# A minibinder against the ribosome maturation factor RimM

The target is the 16S rRNA processing protein RimM from Bacillota, possibly just one domain of it: MDKITIIRRIKVKAIVTERLKQELVQQIQEGIKKMEMELSFLEQRNKKALTELTLKASPQVQAVREQFEWEKKKREEGKATLLEQLKKINVLEEGQEVLQGEVEGPVEIKLGDSWDGVLDKEIVIKDGVVVNIR

The starting binder has 66 residues: DAERRFLRLLYFQFSLYAEESGDDDDDDEFSESMREAIRYAERLLRDGEDPADVSVKAVAYLLELR

Predicted starting complex, target first:
């Protein structure tokens, strides 16, 4: 029987539950707290470094200031992204499906297979259990 | 198992970000940038970094790839 094997990426979606929302919120809040701590450390270290370079009349003062502002801006942007994600999670409806990942693997195509059935597979998970394959 | 749960939730974070950017058809739902950011996160976890630090660094890495 003639067959061919191809590689497919298959989407994994999760059903939104209160448990899932709480896990994601906790993970994001931990990230936000970490970024807040890093911003505090950057501020303290940068202030000390700029004071020392200014007292020495160092020509590097401006470059150090610019690097600090770039590092600060990147972390502030990351924090804003995480805060926006918290808002999106809070409005997700229970029972809604959200993308959780993908898996990749071989799939065999044989004469007689339904072409649409080969192309349109997804895996749906609810609280760690596969509940649908479509 | 805690590591797999973390990465699963990190995929959620990336997906929410990607949907924010793409409006018409969810194209590139799993873009190469997202895959590279996940591989980066996996490497950091393997090196023993704290997951909270990994999350922050992975998001920053994804933003730089875009």
């Amino acid at each position: 029987m003639d067959k061919i094997t191809i590689i497919r990426r298959i989407k994994v979606k999760a059903i939104v539950t209160e448990r899932l929302k709480q896990e994601l919120v906790q993970q994001i809040q931990e990230g936000i707290k970490k970024m807040e701590m890093e911003l505090s450390f950057l501020e303290q270290r940068n202030k000390k470094a700029l004071t020392e370079l200014t007292l020495k009349a160092s020509p590097q003062v401006q470059a150090v200031r610019e690097q600090f502002e770039w590092e600060k801006k990147k972390r502030e942007e990351g924090k804003a992204t995480l805060l926006e994600q918290l808002k999106k999670i809070n409005v997700l409806e229970e029972g809604q499906e959200v993308l959780q990942g993908e898996v990749e693997g071989p799939v065999e195509i044989k004469l007689g297979d339904s072409w649409d059935g080969v192309l349109d597979k997804e895996i749906v998970i609810k609280d760690g259990v596969v509940v649908n394959i479509r | 198992d805690a590591e797999r749960r973390f990465l699963r939730l990190l995929y959620f974070q990336f997906s929410l970000y990607a949907e924010e950017s793409g409006d018409d058809d969810d194209d590139d739902e799993f873009s190469e940038s997202m895959r590279e950011a996940i591989r980066y996160a996996e490497r950091l976890l393997r090196d023993g970094e704290d997951p909270a630090d990994v999350s922050v660094k992975a998001v920053a890495y994804l933003l730089e790839l875009r």

The site combines helices and strands. The target's helices present Leu20, Leu24, Ile28 and Met35 among polar residues such as Gln27, Lys34 and Gln85, while its strands carry Arg9, Lys11 and the stretch from Val98 to Glu102.

All structures and binding outcomes here are computed, not measured. Mutations are always in the binder, and each mutant is compared with its parent sequence, the best design up to that point.

## The binder's three helices

The first mutant has aspartate in place of Gln13 in helix 1 and glycine in place of Ala52 in helix 3. The starting binder has no reliable placement on RimM, so neither old residue has assignable contacts. The modelled interaction gets weaker, and the placement stays uncertain. Both new residues are poorer helix formers, which may contribute.

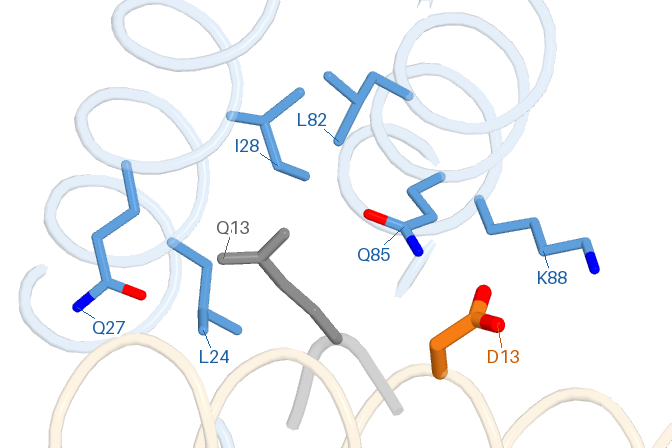
Aspartate (orange) in place of Gln13 (gray), with target residues including Leu24, Gln27 and Gln85 in blue. Only one of the repeated predictions is pictured each time, with dashes for its possible hydrogen bonds; the discussion ignores those that don't recur across predictions.

Next come glutamate in place of Leu10 in helix 1 and methionine in place of Arg35 in helix 2, again without known partners. This mutant is predicted to bind more weakly. It has no defined interface from which to read a cause.

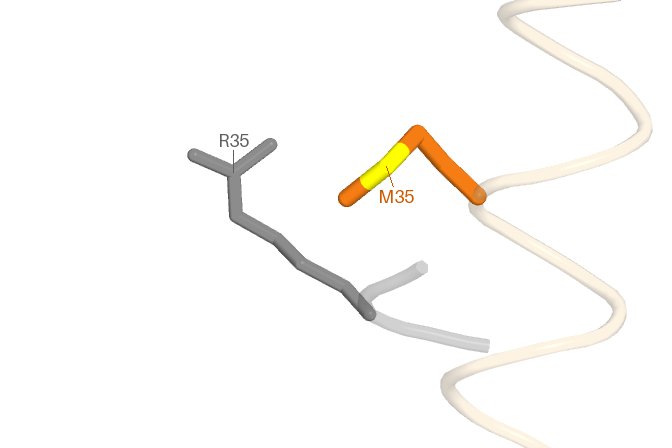
Methionine in place of Arg35, with the old binder laid onto the new pose and no target residue near enough to draw.

With phenylalanine in place of both Ser15 in helix 1 and Val56 in helix 3, predicted binding is about the same. Adding aromatic bulk at these positions does not settle the binder onto the target, and neither mutation is kept.

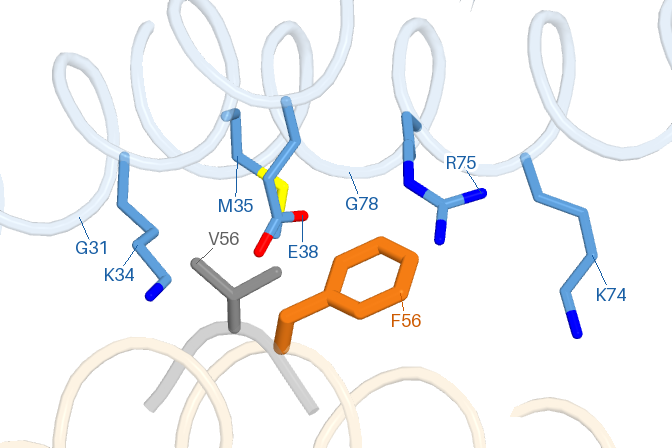
Phenylalanine in place of Val56, with target residues including Gly31, Met35 and Gly78.

Aspartate in place of Glu29 in helix 2, together with proline in place of Asp53 in helix 3, makes the modelled interaction weaker. Proline may disturb its helix, but there is still no trustworthy complex to inspect.

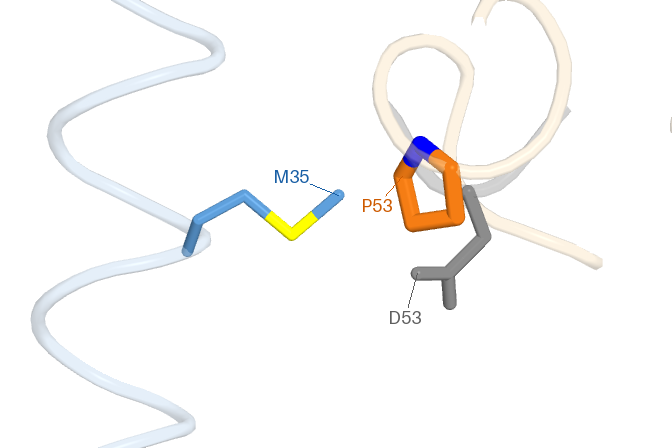
Proline in place of Asp53, with target Met35 and the old binder laid onto the new pose.

Another mutant changes neighbours in helix 2, with tryptophan in place of Phe30 and arginine in place of Ser31. It is predicted to bind more tightly and becomes the parent sequence. The binder now has a defined position, in which Arg31 forms a salt bridge with target Glu102 and lies against Leu99 and Lys11, despite the lysine's like charge. Trp30 makes no consistent contact with RimM. The arginine looks like the anchor, though the tryptophan could help through the binder's own fold.

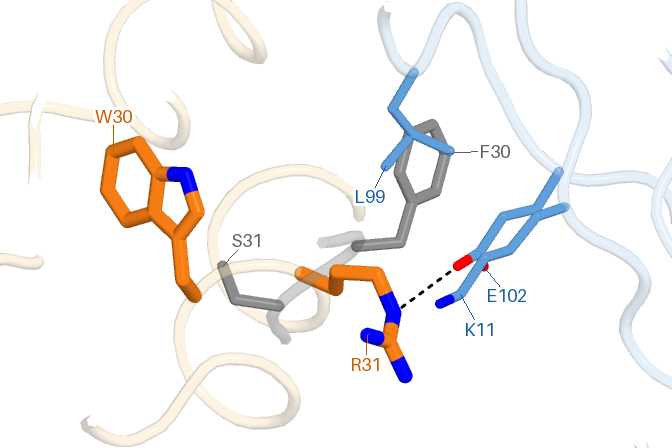
Arginine in place of Ser31 and tryptophan in place of Phe30, with target Lys11, Leu99 and Glu102 and the old binder laid onto the new pose.

## Along the target's helices

In this parent, Arg5 pairs with target Glu23, and Leu16 rests on target Ile89 and Leu92. With glutamine in place of Arg5 and phenylalanine in place of Leu16, the modelled interaction gets much weaker and the placement becomes unreliable. The lost charge pair, a ring too large for the leucine's space, or both could be responsible.

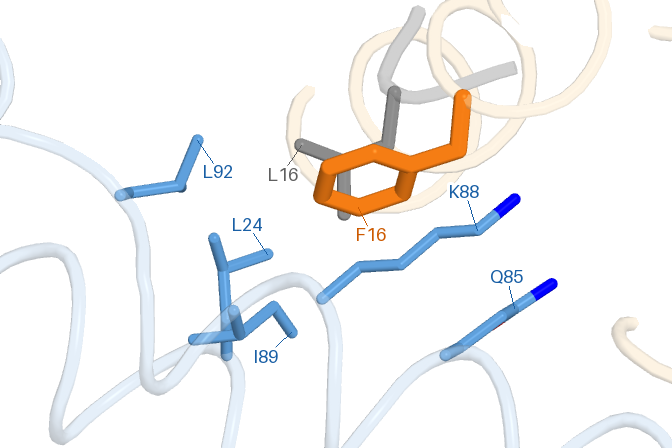
Phenylalanine in place of Leu16, with target residues including Leu24, Ile89 and Leu92.

Asparagine in place of Tyr17, which touches target Gln85, is combined with methionine in place of Asp53, which lies against target Lys34 near the like-charged Glu38. Predicted binding is far weaker, with no settled docking. Any relief of charge repulsion seems outweighed, perhaps because the small, polar asparagine packs poorly and is less suited to a helix.

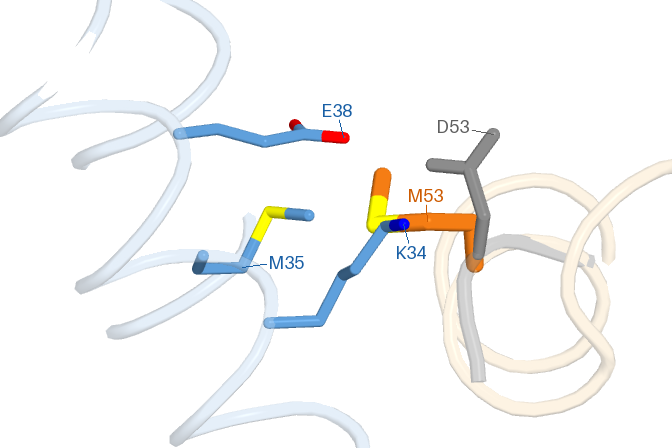
Methionine in place of Asp53, superposed on the parent's pose, with target Lys34, Met35 and Glu38.

Binder Glu20 forms a salt bridge with target Lys88, while Val56 meets target Met35, Gly78 and Leu82. Serine in place of Glu20 and isoleucine in place of Val56 leave the modelled interaction essentially unchanged, so the parent stays. Ser20 still touches Lys88, and Ile56 keeps only Met35. Elsewhere, Tyr17 reaches target Thr81 and Asp53 gains a salt bridge to target Lys34, which may offset the losses.

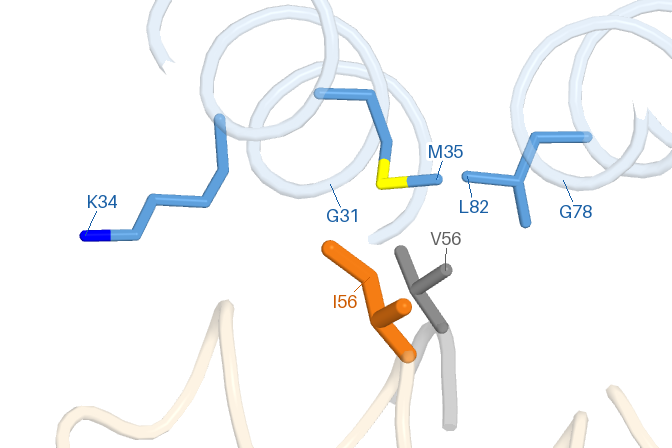
Isoleucine in place of Val56, with target residues including Met35, Gly78 and Leu82.

The next mutant carries histidine in place of Arg8, which contacts target Gln100, and glutamate in place of Gln13. That glutamine sits against target Leu24, Ile28 and Gln85, hydrogen bonding to Gln27 and Gln85. The mutant is predicted to bind much more weakly and loses its defined position. Glutamate has nearly glutamine's shape, but it lacks the amide's hydrogen bond donor and would put a charge beside nonpolar residues. That is a plausible cause, although the histidine may share the blame.

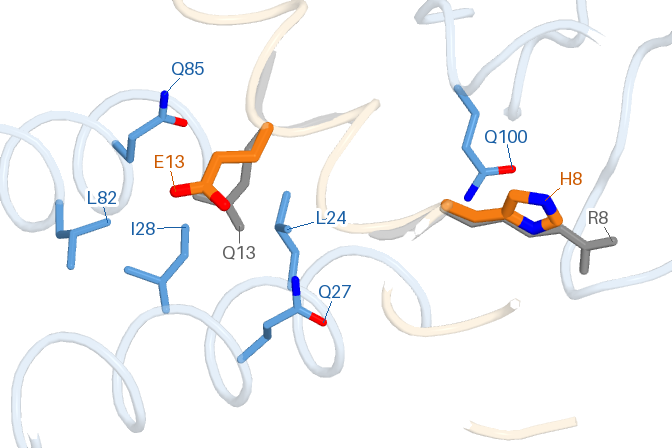
Glutamate in place of Gln13 and histidine in place of Arg8, with target residues including Gln27, Gln85 and Gln100.

Tyrosine in place of Arg5, the partner of target Glu23, comes with leucine in place of Ala52, which abuts target Lys34. The modelled interaction gets far weaker, and no dependable complex emerges. Tyrosine cannot make the salt bridge, and leucine may need more room than the alanine leaves.

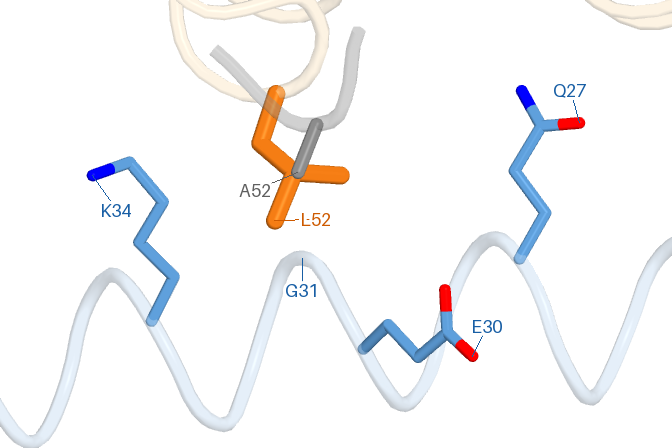
Leucine in place of Ala52, with target Gln27, Glu30, Gly31 and Lys34.

Binder Ser15 touches target Leu99 and hydrogen bonds to its backbone. Alanine in place of Ser15, along with serine in place of Glu20 opposite target Lys88, makes little difference to predicted binding and is not carried forward. Ala15 still touches Leu99, Ser20 hydrogen bonds to Lys88, and Asp53 again pairs with target Lys34. Both original polar interactions appear replaceable.

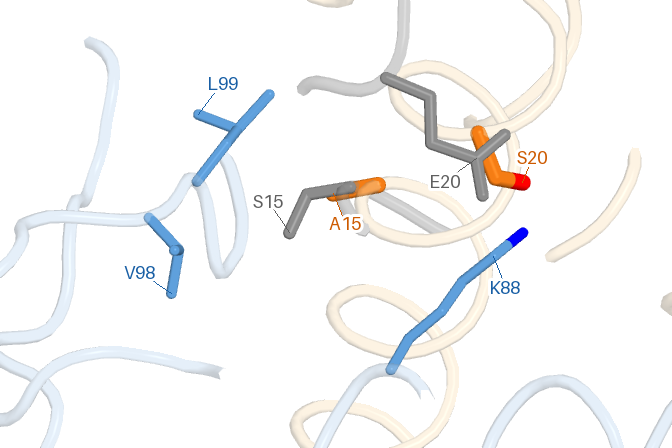
Serine in place of Glu20 and alanine in place of Ser15, with target Lys88, Val98 and Leu99.

Arginine in place of Gln13 alters the link to target Gln27 and Gln85, while proline in place of Ala52 alters the contact with target Lys34. Much weaker binding is predicted, with the docking now uncertain. Arginine is probably too long and too charged for the glutamine's niche, and proline may distort helix 3.

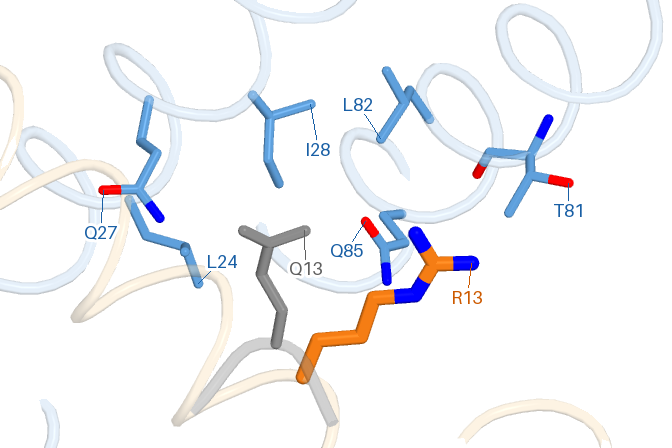
Arginine in place of Gln13, superposed on the parent's pose, with target residues including Gln27, Ile28 and Gln85.

Binder Leu9 lies across target Glu23, Leu24 and Gln27, a turn from the salt bridge made by Arg5. Given lysine in place of Arg5 and phenylalanine in place of Leu9, the modelled interaction gets weaker. Lys5 only grazes Gln27, and Phe9 contacts Gln27 and target Ile28. Binder Phe6 loses its packing and backbone hydrogen bond with Gln27, and Gln13 leaves Leu24. The ring may be nudging helix 1 out of position, and lysine's charge alone does not preserve the bridge here.

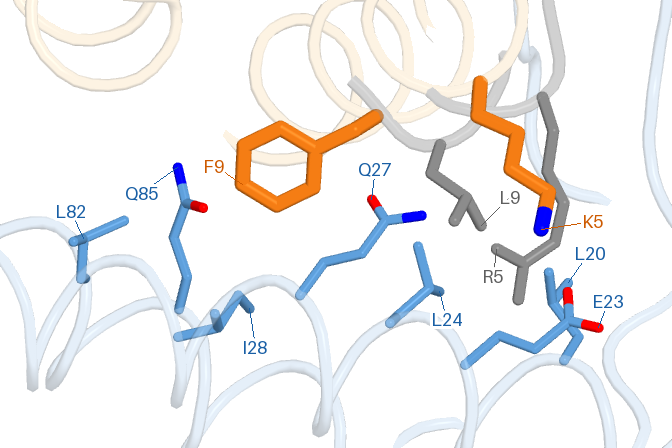
Phenylalanine in place of Leu9 and lysine in place of Arg5, with target residues including Glu23, Leu24, Gln27 and Ile28.

## The target's strands and the helices beside them

Binder Phe12 occupies a hydrophobic patch of target Leu20, Leu24, Leu92 and Val98, and Arg35 pairs with target Glu102 while pressing against target Arg9. With isoleucine in place of Phe12 and lysine in place of Arg35, the modelled interaction gets stronger, and both mutations are kept. Ile12 gives up Leu92 for target Gln100. Lys35 holds the salt bridge and stays near Arg9 without lying against it, while binder Glu32 gains a bridge to that arginine. Better shape fit or better charge pairing could explain the gain. Gln13 again leaves Leu24, so that contact seems dispensable.

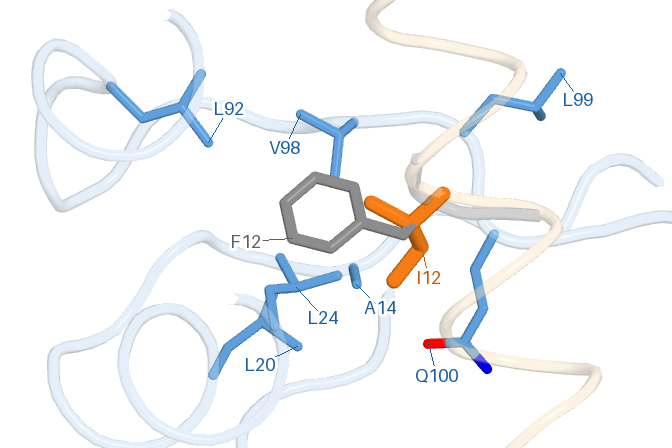
Isoleucine in place of Phe12, with target residues including Leu20, Leu24, Val98 and Gln100.

In helix 3, proline in place of Ala52 and isoleucine in place of Val56 change the residues facing target Lys34 and Met35. This mutant is predicted to bind far more weakly and cannot be placed reliably. Because the same isoleucine is tolerated in an earlier parent, suspicion falls on the proline, which lacks a backbone NH and restricts local geometry.

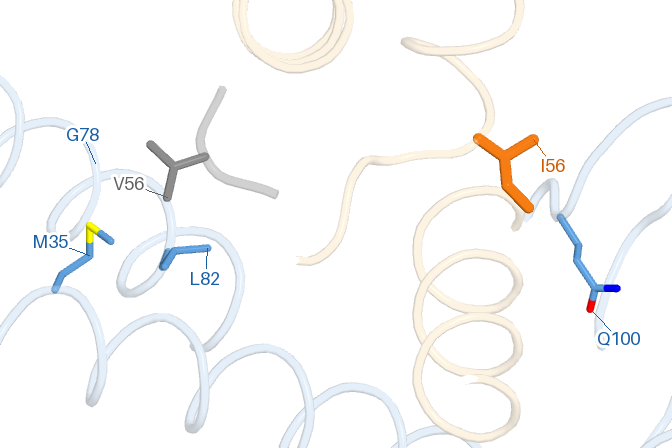
Isoleucine in place of Val56, superposed on the parent's pose, with target residues including Met35, Gly78 and Leu82.

Binder Tyr11 covers target Leu99, Gln100 and Gly101, whereas Asp25, in the loop after helix 1, only brushes Leu99. Arginine in place of Tyr11 and leucine in place of Asp25 give tighter predicted binding and a new parent sequence. Arg11 makes just glancing contact with Leu99 and Gln100, but Leu25 settles against Leu99, a nonpolar pairing that may supply the gain. Binder Leu16 trades target Ile89 for Val98, which Ile12 releases, and Val56 reaches target Gly31. Binder Arg31 is also no longer close to target Lys11, possibly easing repulsion.

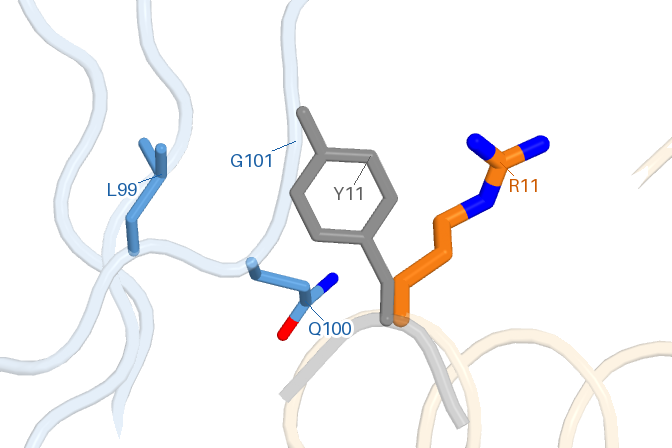
Arginine in place of Tyr11, with target Leu99, Gln100 and Gly101.

Phenylalanine in place of Leu9, still against target Glu23, Leu24 and Gln27, is now paired with asparagine in place of Leu10, which scarcely reaches Gln27. The modelled interaction gets much weaker, leaving no interpretable contacts. Both mutants carrying Phe9 lose ground, suggesting that the ring fits poorly, and asparagine may also destabilize the helix.

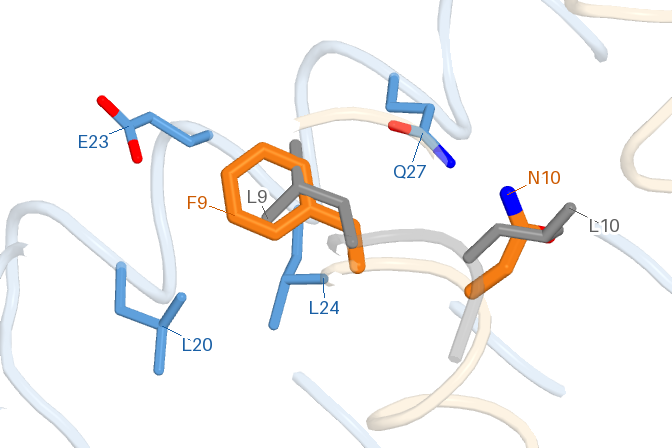
Phenylalanine in place of Leu9 and asparagine in place of Leu10, with target Leu20, Glu23, Leu24 and Gln27.

In the current parent, Tyr17 only skims target Gln85, and Asp53 bridges to target Lys34 while sitting near Glu38. With isoleucine in place of Tyr17 and serine in place of Asp53, the binder is predicted to bind more tightly, and both are retained. Ile17 packs against Gln85, and Ser53 touches Lys34 without bringing a negative charge near Glu38; either could account for the improvement. Binder Glu20 regains its bridge to target Lys88, Asp50 meets Lys34, and Val56 reaches target Gly78. Arg5 loses its bridge to target Glu23, so that particular pair appears not to be essential.

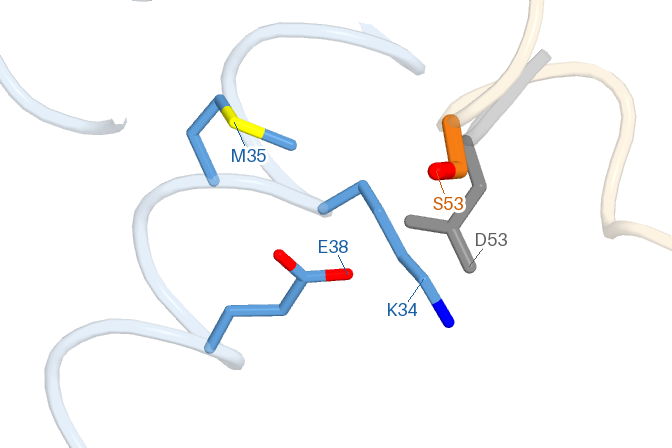
Serine in place of Asp53, with target Lys34, Met35 and Glu38.

## The whole interface

That mutant is the best design overall, with a confidently modelled interface and far tighter predicted binding than the start. It carries Arg11, Ile12, Ile17, Leu25, Trp30, Arg31, Lys35 and Ser53, and its sequence is: DAERRFLRLLRIQFSLIAEESGDDLDDDEWRESMKEAIRYAERLLRDGEDPASVSVKAVAYLLELR

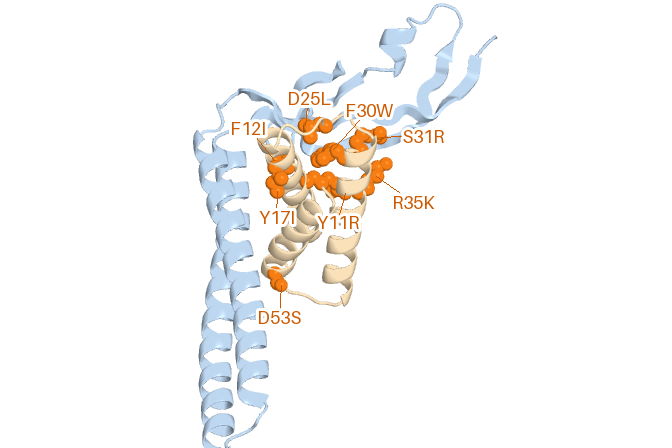
The final complex, with the target pale blue, the binder pale orange and side chains that differ from the start as orange spheres.

Since mutations come in pairs, single-position preferences are inferences. Along helix 1, the predictions favor aliphatic side chains: Leu9 and Ile12 around target Leu24, Leu16 on target Leu92 and Val98, and Ile17 on target Gln85. Among them belongs a neutral Gln13, hydrogen bonding to target Gln27 and Gln85, while Arg8 supplies a positive partner for target Glu23.

At the strands, they favor a nonpolar loop residue, Leu25, on target Leu99, and positive side chains at binder positions 31 and 35, with Arg31 pairing with target Glu102 in the final complex. Helix 3 does best with small residues, Ala52 and Ser53, against target Lys34. Binder Val56 covers target Met35, and Asp50 and Glu64 pair with target Lys34 and Lys74.

Binder positions 15, 20 and 56 tolerate some variation. The predictions argue against a charge at 13, phenylalanine at 9 and proline in helix 3. Every mutant replacing Arg5, Leu10 or Ala52 is also predicted to bind more weakly, so those are best left alone.